# A helical minibinder against a RelE/ParE family toxin

Target, a type II toxin-antitoxin system RelE/ParE family toxin from Verrucomicrobiota: MKRKPSISGRAEADLTNQYRWYLDNAGEAVAERFLAEFDATVERLAQVPELGRRRRFRDPELTGLRSVAVRGRFGAHLIFYRASEAEVSIERVMHGSRDLPQRLREAPEGYPPHD

Starting minibinder, 72 residues: MIPVIIKTITSLLKEAIAIIQKLKDREFRKESLIAYQYAKRQRSYAARAGNEEHLRSVLADVERLLAKVKAS

Co-folded model of the target and the binder:
């Protein structure tokens, strides 16, 4: 059964920050391709919500999280999400590697917006 | 009606991106692209949820974006 995807405010900020970074550092074409591959990956999650690996962090605030790499050449970016029978909730989108539990709890850079 | 709202949003976004692609001010173009991509994403999630209130909010955002880029 196909789930309905949703996106958190923090995941929106993560995407905006990464899109802005690509606009500044790699150009519009790469920035657009990143979002297209993100979207394609979310489409796949809506169909196959168990696609991502279960993340078994010890922090109780992080229970039930799964992660999957963004499709294509953007595999360093992980989508963190939760799934139910009806919904796939995109919680965070961030570069994988060290200190994930800490970084998952932290607000995105520049969030809330405005200096 | 939900299908009509989605079609209107889509049409306005097509008009907006055509103007945005011609903008010369780098910072304004960048911020306009960010707003454009945000609105596209919100349309997609709102449409899949069947959320008319969310779609109307997206419509209002896109109308504001279009007005802003036309005025520049």
């Amino acid at each position: 059964m196909k789930r309905k995807p949703s996106i958190s405010g923090r995941a929106e900020a993560d995407l905006t920050n990464q899109y802005r970074w690509y606009l500044d550092n790699a150009g519009e074409a790469v920035a657009e391709r990143f979002l297209a591959e993100f979207d394609a990956t979310v489409e796949r999650l809506a169909q196959v919500p168990e696609l991502g690996r279960r993340r078994r962090f010890r922090d109780p605030e992080l229970t039930g999280l799964r992660s999957v790499a963004v499709r294509g050449r953007f595999g360093a970016h992980l989508i963190f999400y939760r799934a139910s029978e009806a919904e796939v909730s995109i919680e965070r989108v961030m570069h994988g590697s060290r200190d994930l539990p800490q970084r998952l709890r932290e607000a995105p850079e520049g969030y809330p917006p405005h200096d | 009606m939900i299908p009509v709202i989605i079609k209107t949003i889509t049409s306005l976004l097509k008009e907006a991106i055509a103007i945005i692609q011609k903008l010369k001010d780098r910072e304004f173009r960048k911020e306009s692209l960010i707003a454009y991509q945000y609105a596209k994403r919100q349309r997609s999630y709102a449409a899949r949820a069947g959320n008319e209130e969310h779609l109307r909010s997206v419509l209002a955002d896109v109308e504001r974006l279009l007005a802003k880029v036309k005025a520049s």

The site combined a helical surface of the target with the neighbouring strand that carries Pro5, Ser6 and Ile7. Target Leu15, Tyr19, Leu23 and Leu35 offered hydrophobic surface, bordered by the charges of Glu12, Arg20, Asp24, Glu28 and Glu32. The binder laid its second helix along this site, making contacts from its Arg29 to its Arg48.

All structures and binding effects here are computed estimates, presumably reasonable but never measured. Each mutant was made from the running best, initially the starting design, and compared with it. All mutations were in the binder.

## 1. E31D/R41A

E31D/R41A was predicted to diminish binding greatly. Binder Glu31 had formed a salt bridge with target Arg20, while binder Arg41 had paired with target Glu12 and packed against Leu15. Aspartate keeps the charge with less reach, and alanine offers neither, so both salt bridges may have suffered. The mutant had no reliable placement on the target and was dropped.

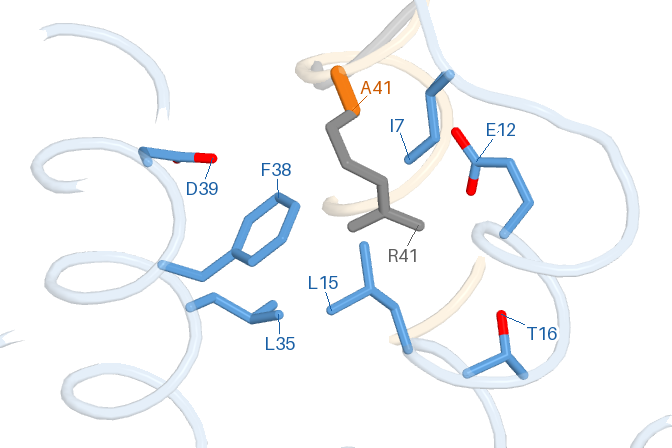
R41A overlaid on the earlier pose near target Glu12 and Leu15, with the old side chain gray, the new one orange and target residues blue. Each close-up shows one of several predicted models, with close polar atoms joined by dashes; the text follows the consensus of the predictions, so the two can differ.

## 2. E31G/R41Y

With E31G/R41Y, predicted binding was sharply reduced, and no convincing complex emerged. Neither replacement could supply the charges that had paired with target Arg20 and Glu12. Tyrosine's bulk may have been a poor substitute for arginine's flexible, charged side chain, and glycine tends to destabilize helices.

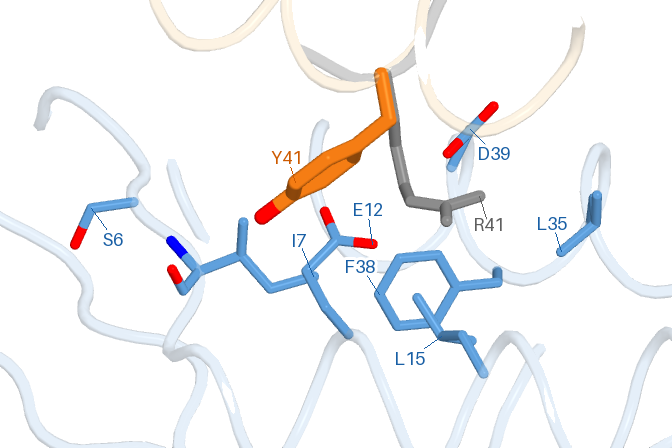
R41Y superimposed on the earlier pose, with target Ile7, Glu12 and Leu15.

## 3. R29Y/L33N

R29Y/L33N lowered predicted binding by a wide margin. Both original residues had met target Glu28, binder Arg29 through a salt bridge and binder Leu33 through packing. Asparagine is more polar than leucine and less suited to a helix, a possible cost. However, the mutant's position was uncertain, and the two effects could not be separated.

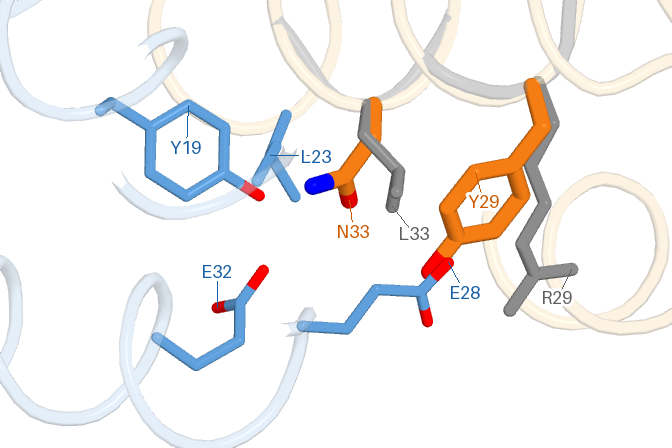
R29Y and L33N laid onto the earlier pose beside target Tyr19, Leu23 and Glu28.

## 4. I34A/Y38H

Predicted binding fell steeply for I34A/Y38H. Binder Ile34 had nestled against target Tyr19, Arg20 and Leu23, and binder Tyr38 had rested on target Glu12. Both replacements were smaller, and alanine in particular would probably leave hydrophobic surface uncovered, although there was no dependable model of the complex to confirm this.

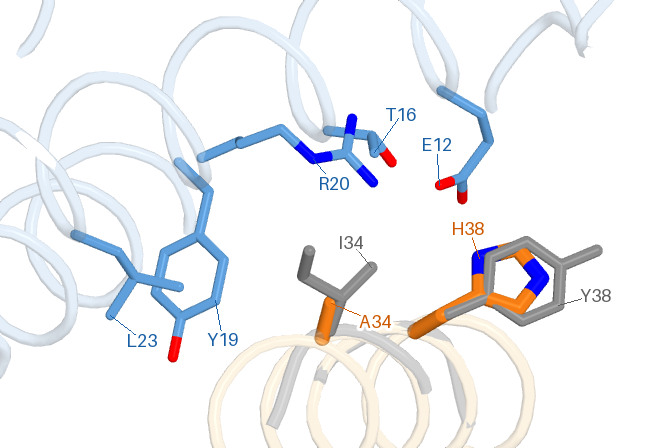
I34A and Y38H on the earlier pose, with target Glu12, Tyr19, Arg20 and Leu23.

## 5. K30M/E31L

The pair K30M/E31L was predicted to weaken binding severely. Binder Lys30 had lain against target Leu23 and paired with Asp24, next to the bridge from binder Glu31 to target Arg20. Methionine and leucine suit a helix but would leave both target charges without their binder partners, which may explain why no clear binding mode was found.

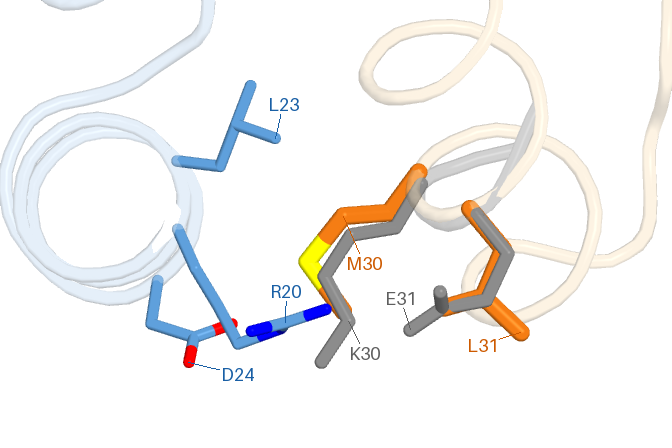
K30M and E31L overlaid on the earlier pose near target Arg20, Leu23 and Asp24.

## 6. E31F/R41K

For E31F/R41K, predicted binding was greatly reduced, and the docking was uncertain. Phenylalanine removed the charge facing target Arg20. Lysine kept a positive charge for target Glu12, but lacks arginine's broad, hydrogen-bonding guanidinium group. Because both changed together, the result did not establish whether lysine alone would serve.

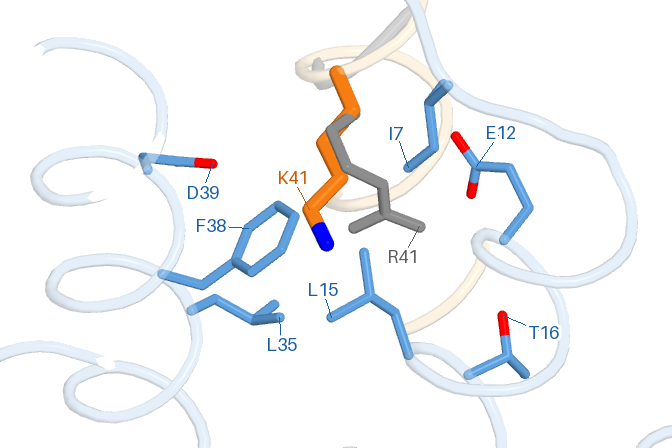
R41K set onto the earlier pose among target Glu12, Leu15 and Leu35.

## 7. I34F/Y45E

I34F/Y45E brought a large drop in predicted binding. Binder Ile34 had packed around target Tyr19, and binder Tyr45 had covered target Pro5, Ser6 and Ile7. The mutant adopted a different pose in which neither new residue kept a consistent contact. Changing shape at one packing site while adding charge at another may have unseated the helix.

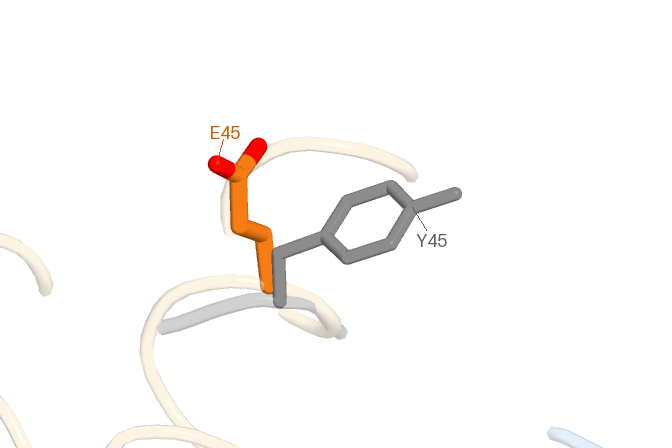
Y45E with the old binder laid onto the new pose, where no target residue is near enough to draw.

## 8. K30F/Q37Y

K30F/Q37Y was predicted to diminish binding markedly. Phenylalanine could not reproduce the salt bridge from binder Lys30 to target Asp24. Binder Gln37 had fitted against target Tyr19 and Leu35 while hydrogen-bonding to Glu32, and a rigid ring may have been too large there. The mutant could not be placed reliably, and the starting design remained the running best.

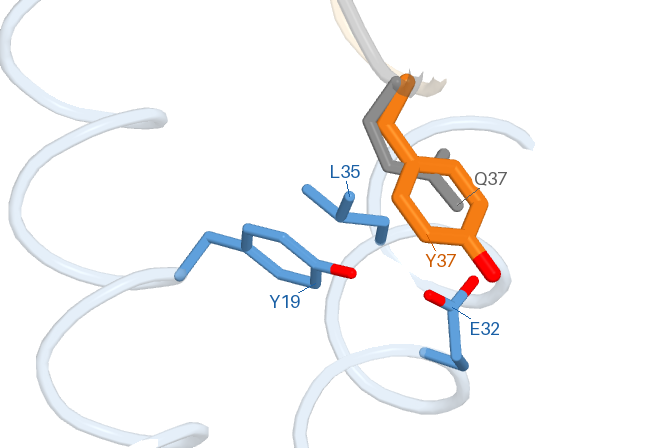
Q37Y superimposed on the earlier pose beside target Tyr19, Glu32 and Leu35.

## 9. M1N/R29Y

M1N/R29Y was predicted to boost binding, and it became the running best. Binder Tyr29 made a hydrogen bond to target Glu28 in place of arginine's salt bridge. Binder position 1, in a loop, had no lasting contact before or after. Tyrosine was thus the more direct candidate for the gain, though neither mutation was tested alone. Its presence here also suggested that L33N had been the main liability in mutant 3.

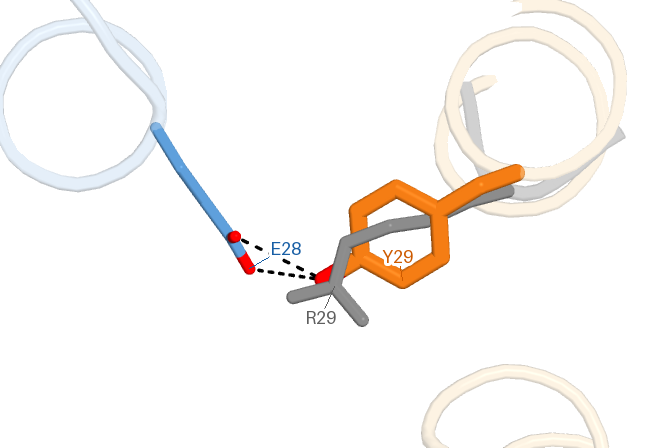
R29Y beside target Glu28.

## 10. I34L/Q37F

With I34L/Q37F, predicted binding was much reduced. Binder Leu34 touched target Thr16 and Tyr19, whereas isoleucine had reached Tyr19, Arg20 and Leu23. Binder Phe37 lay against target Glu32 and Leu35, without glutamine's hydrogen bond or its contact with Tyr19.

The effects spread along the helix. Binder Leu33 moved from target Glu28 to Tyr19, binder Glu31 lost its bridge to target Arg20, and binder Arg48 came near the like charge of target Lys2. Two hydrophobic replacements thus appeared to disturb the fit well beyond their own positions.

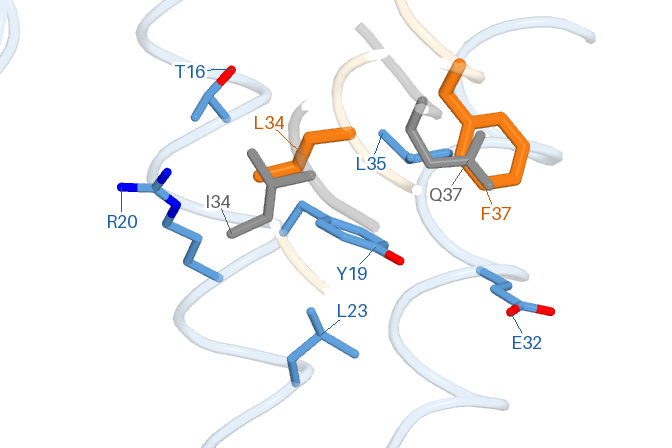
I34L and Q37F with target Thr16, Tyr19, Glu32 and Leu35.

## 11. K30L/I34W

Predicted binding dropped heavily with K30L/I34W, which had no well-defined bound position. Leucine removed the charge that had paired with target Asp24. Tryptophan probably demanded more room than binder Ile34 had occupied against target Tyr19, Arg20 and Leu23.

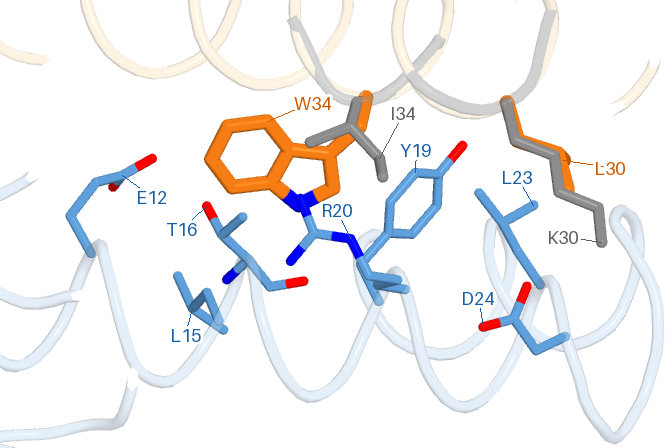
K30L and I34W on the earlier pose near target Tyr19, Arg20, Leu23 and Asp24.

## 12. Q37K/R41G

Q37K/R41G was predicted to diminish binding sharply. Lysine might in principle have paired with target Glu32, the hydrogen-bond partner of binder Gln37, but no trustworthy complex supported this. Glycine removed the whole side chain that had engaged target Glu12 and Leu15, and may also have loosened the binder's helix.

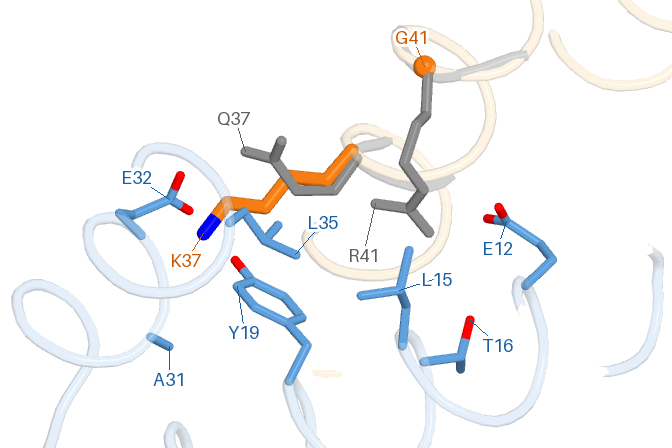
Q37K and R41G overlaid on the earlier pose with target Glu12, Leu15, Tyr19 and Glu32.

## 13. K30M/I34F

K30M/I34F left predicted binding far weaker and the binding mode unresolved. Like mutant 11, it took away the partner of target Asp24 and substituted a ring for the isoleucine facing target Tyr19 and Leu23. Lost charge pairing, a mismatch in shape, or both could have been responsible.

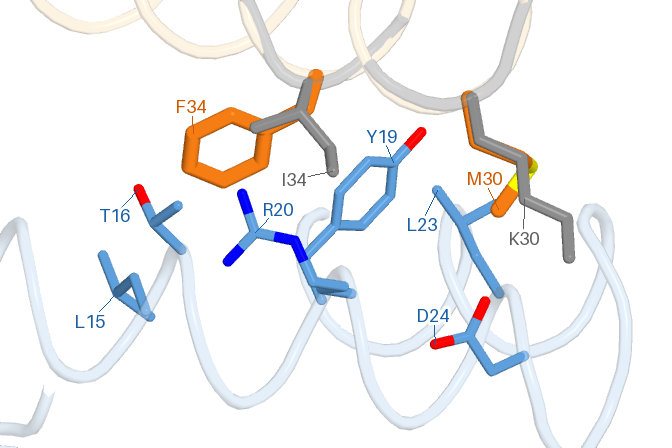
K30M and I34F laid onto the earlier pose beside target Tyr19, Leu23 and Asp24.

## 14. Q37S/Q42Y

For Q37S/Q42Y, the predicted loss of binding was large. Binder Ser37 still touched target Tyr19 but no longer reached Leu35 or Glu32. Binder Tyr42 packed against target Ile7 and Glu12, replacing glutamine's hydrogen bond to Glu12, and binder Tyr45 lost contact with target Ser6. The new aromatic packing apparently did not repay these losses.

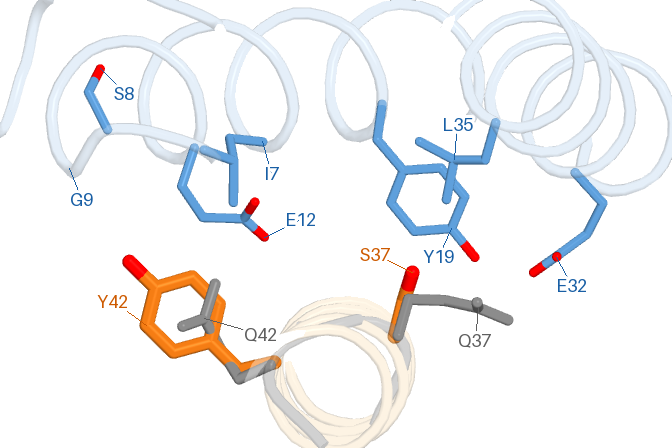
Q37S and Q42Y with target Ile7, Glu12, Tyr19, Glu32 and Leu35.

## 15. L33V/Q37R

L33V/Q37R greatly reduced predicted binding and gave no credible docked arrangement. Valine is shorter and less favorable in a helix than the leucine that had leaned on target Glu28. Arginine could complement target Glu32 in charge, but may have fitted poorly where binder Gln37 had met target Tyr19 and Leu35.

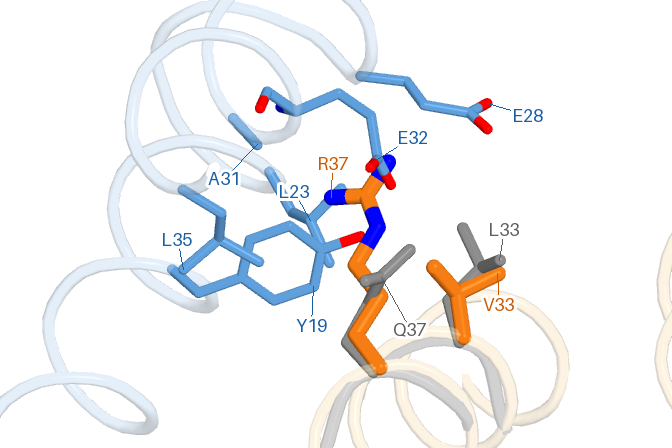
L33V and Q37R on the earlier pose near target Tyr19, Glu28, Glu32 and Leu35.

## 16. R41M/Y45I

Predicted binding was far lower for R41M/Y45I, and the pose changed. Binder position 41 left target Glu12 and Leu15 for Thr16 and Tyr19, while binder position 45 left the target's strand for Glu12 and Leu15. This displacement suggested that the original arginine and tyrosine had helped set the helix's position along the site. Mutant 9 remained the running best.

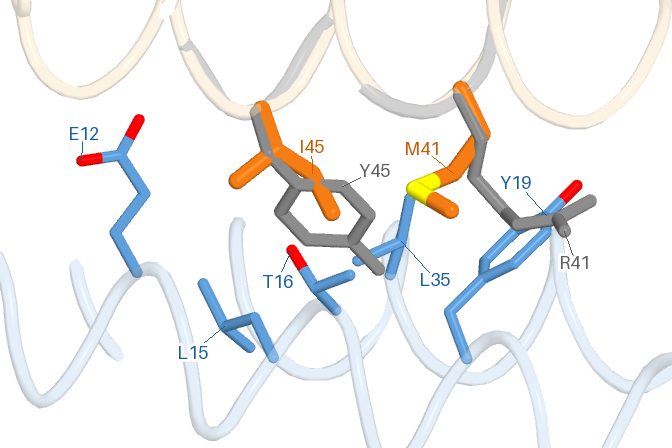
R41M and Y45I with the old binder laid onto the new pose, near target Glu12, Leu15, Thr16 and Tyr19.

## 17. R48A/E53K

R48A/E53K was predicted to boost binding greatly and became the running best. Binder Arg48 had packed against target Pro5 and formed a salt bridge with Glu43, whereas alanine only grazed target Lys4 and Pro5. Binder position 53, in the third helix, made no persistent contact in either form.

These contacts did not explain the gain. Alanine may have stabilized the helix or eased repulsion near the target's basic N terminus, and binder Lys53 may have acted through overall charge. Neither mutation was isolated.

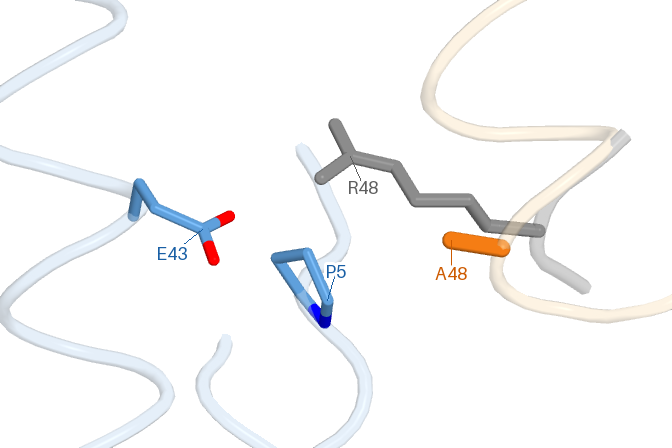
R48A beside target Pro5 and Glu43.

## 18. R41F/Q42R

With R41F/Q42R, predicted binding was severely reduced. Target Glu12 had received both a salt bridge from binder Arg41 and a hydrogen bond from binder Gln42. Moving the arginine along by one residue turns it about 100 degrees around the helix, which probably could not recreate that arrangement. The mutant had no reliable pose and was not kept.

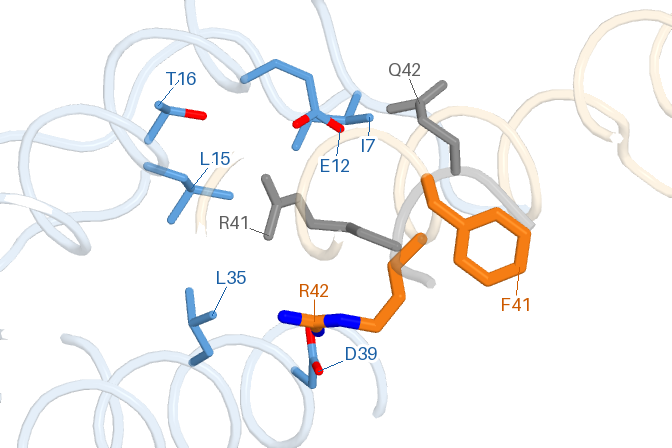
R41F and Q42R superimposed on the earlier pose with target Ile7, Glu12 and Leu15.

## The final design

The best design overall was mutant 17, which carried M1N/R29Y/R48A/E53K. Its interface was modelled with confidence, and its predicted binding was far better than that of the start.

Final sequence: NIPVIIKTITSLLKEAIAIIQKLKDREFYKESLIAYQYAKRQRSYAAAAGNEKHLRSVLADVERLLAKVKAS

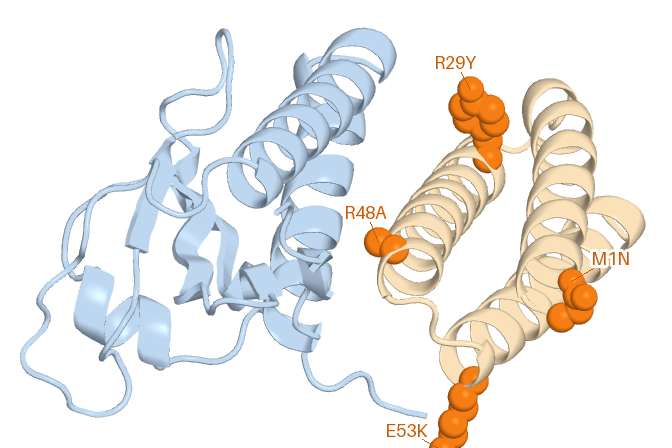
The final complex, with the target pale blue, the binder pale orange and the side chains changed from the start as orange spheres.

## What this target wants from a binder

The predictions favored a helix with closely fitted packing at its centre: binder Ile34 against target Tyr19, Arg20 and Leu23, and binder Gln37 against target Tyr19 and Leu35. At one end, binder Tyr29 and Leu33 packed against target Glu28, with the tyrosine adding a hydrogen bond. At the other, the ring of binder Tyr45 covered the target's strand from Pro5 to Ile7.

They also favored long, complementary charged side chains, with binder Lys30, Glu31 and Arg41 meeting target Asp24, Arg20 and Glu12, respectively. That glutamate was further held by packing from binder Tyr38 and a hydrogen bond from binder Gln42. The salt bridge from binder position 48 was dispensable, as a small alanine there was preferred in combination with Lys53.

The predictions disfavored exchanging the three retained charges for neutral side chains, reshaping binder positions 34 and 37, shortening Leu33, or removing the ring at position 45. Every mutant changed two residues, so these preferences are firmer for the pairs than for any single position.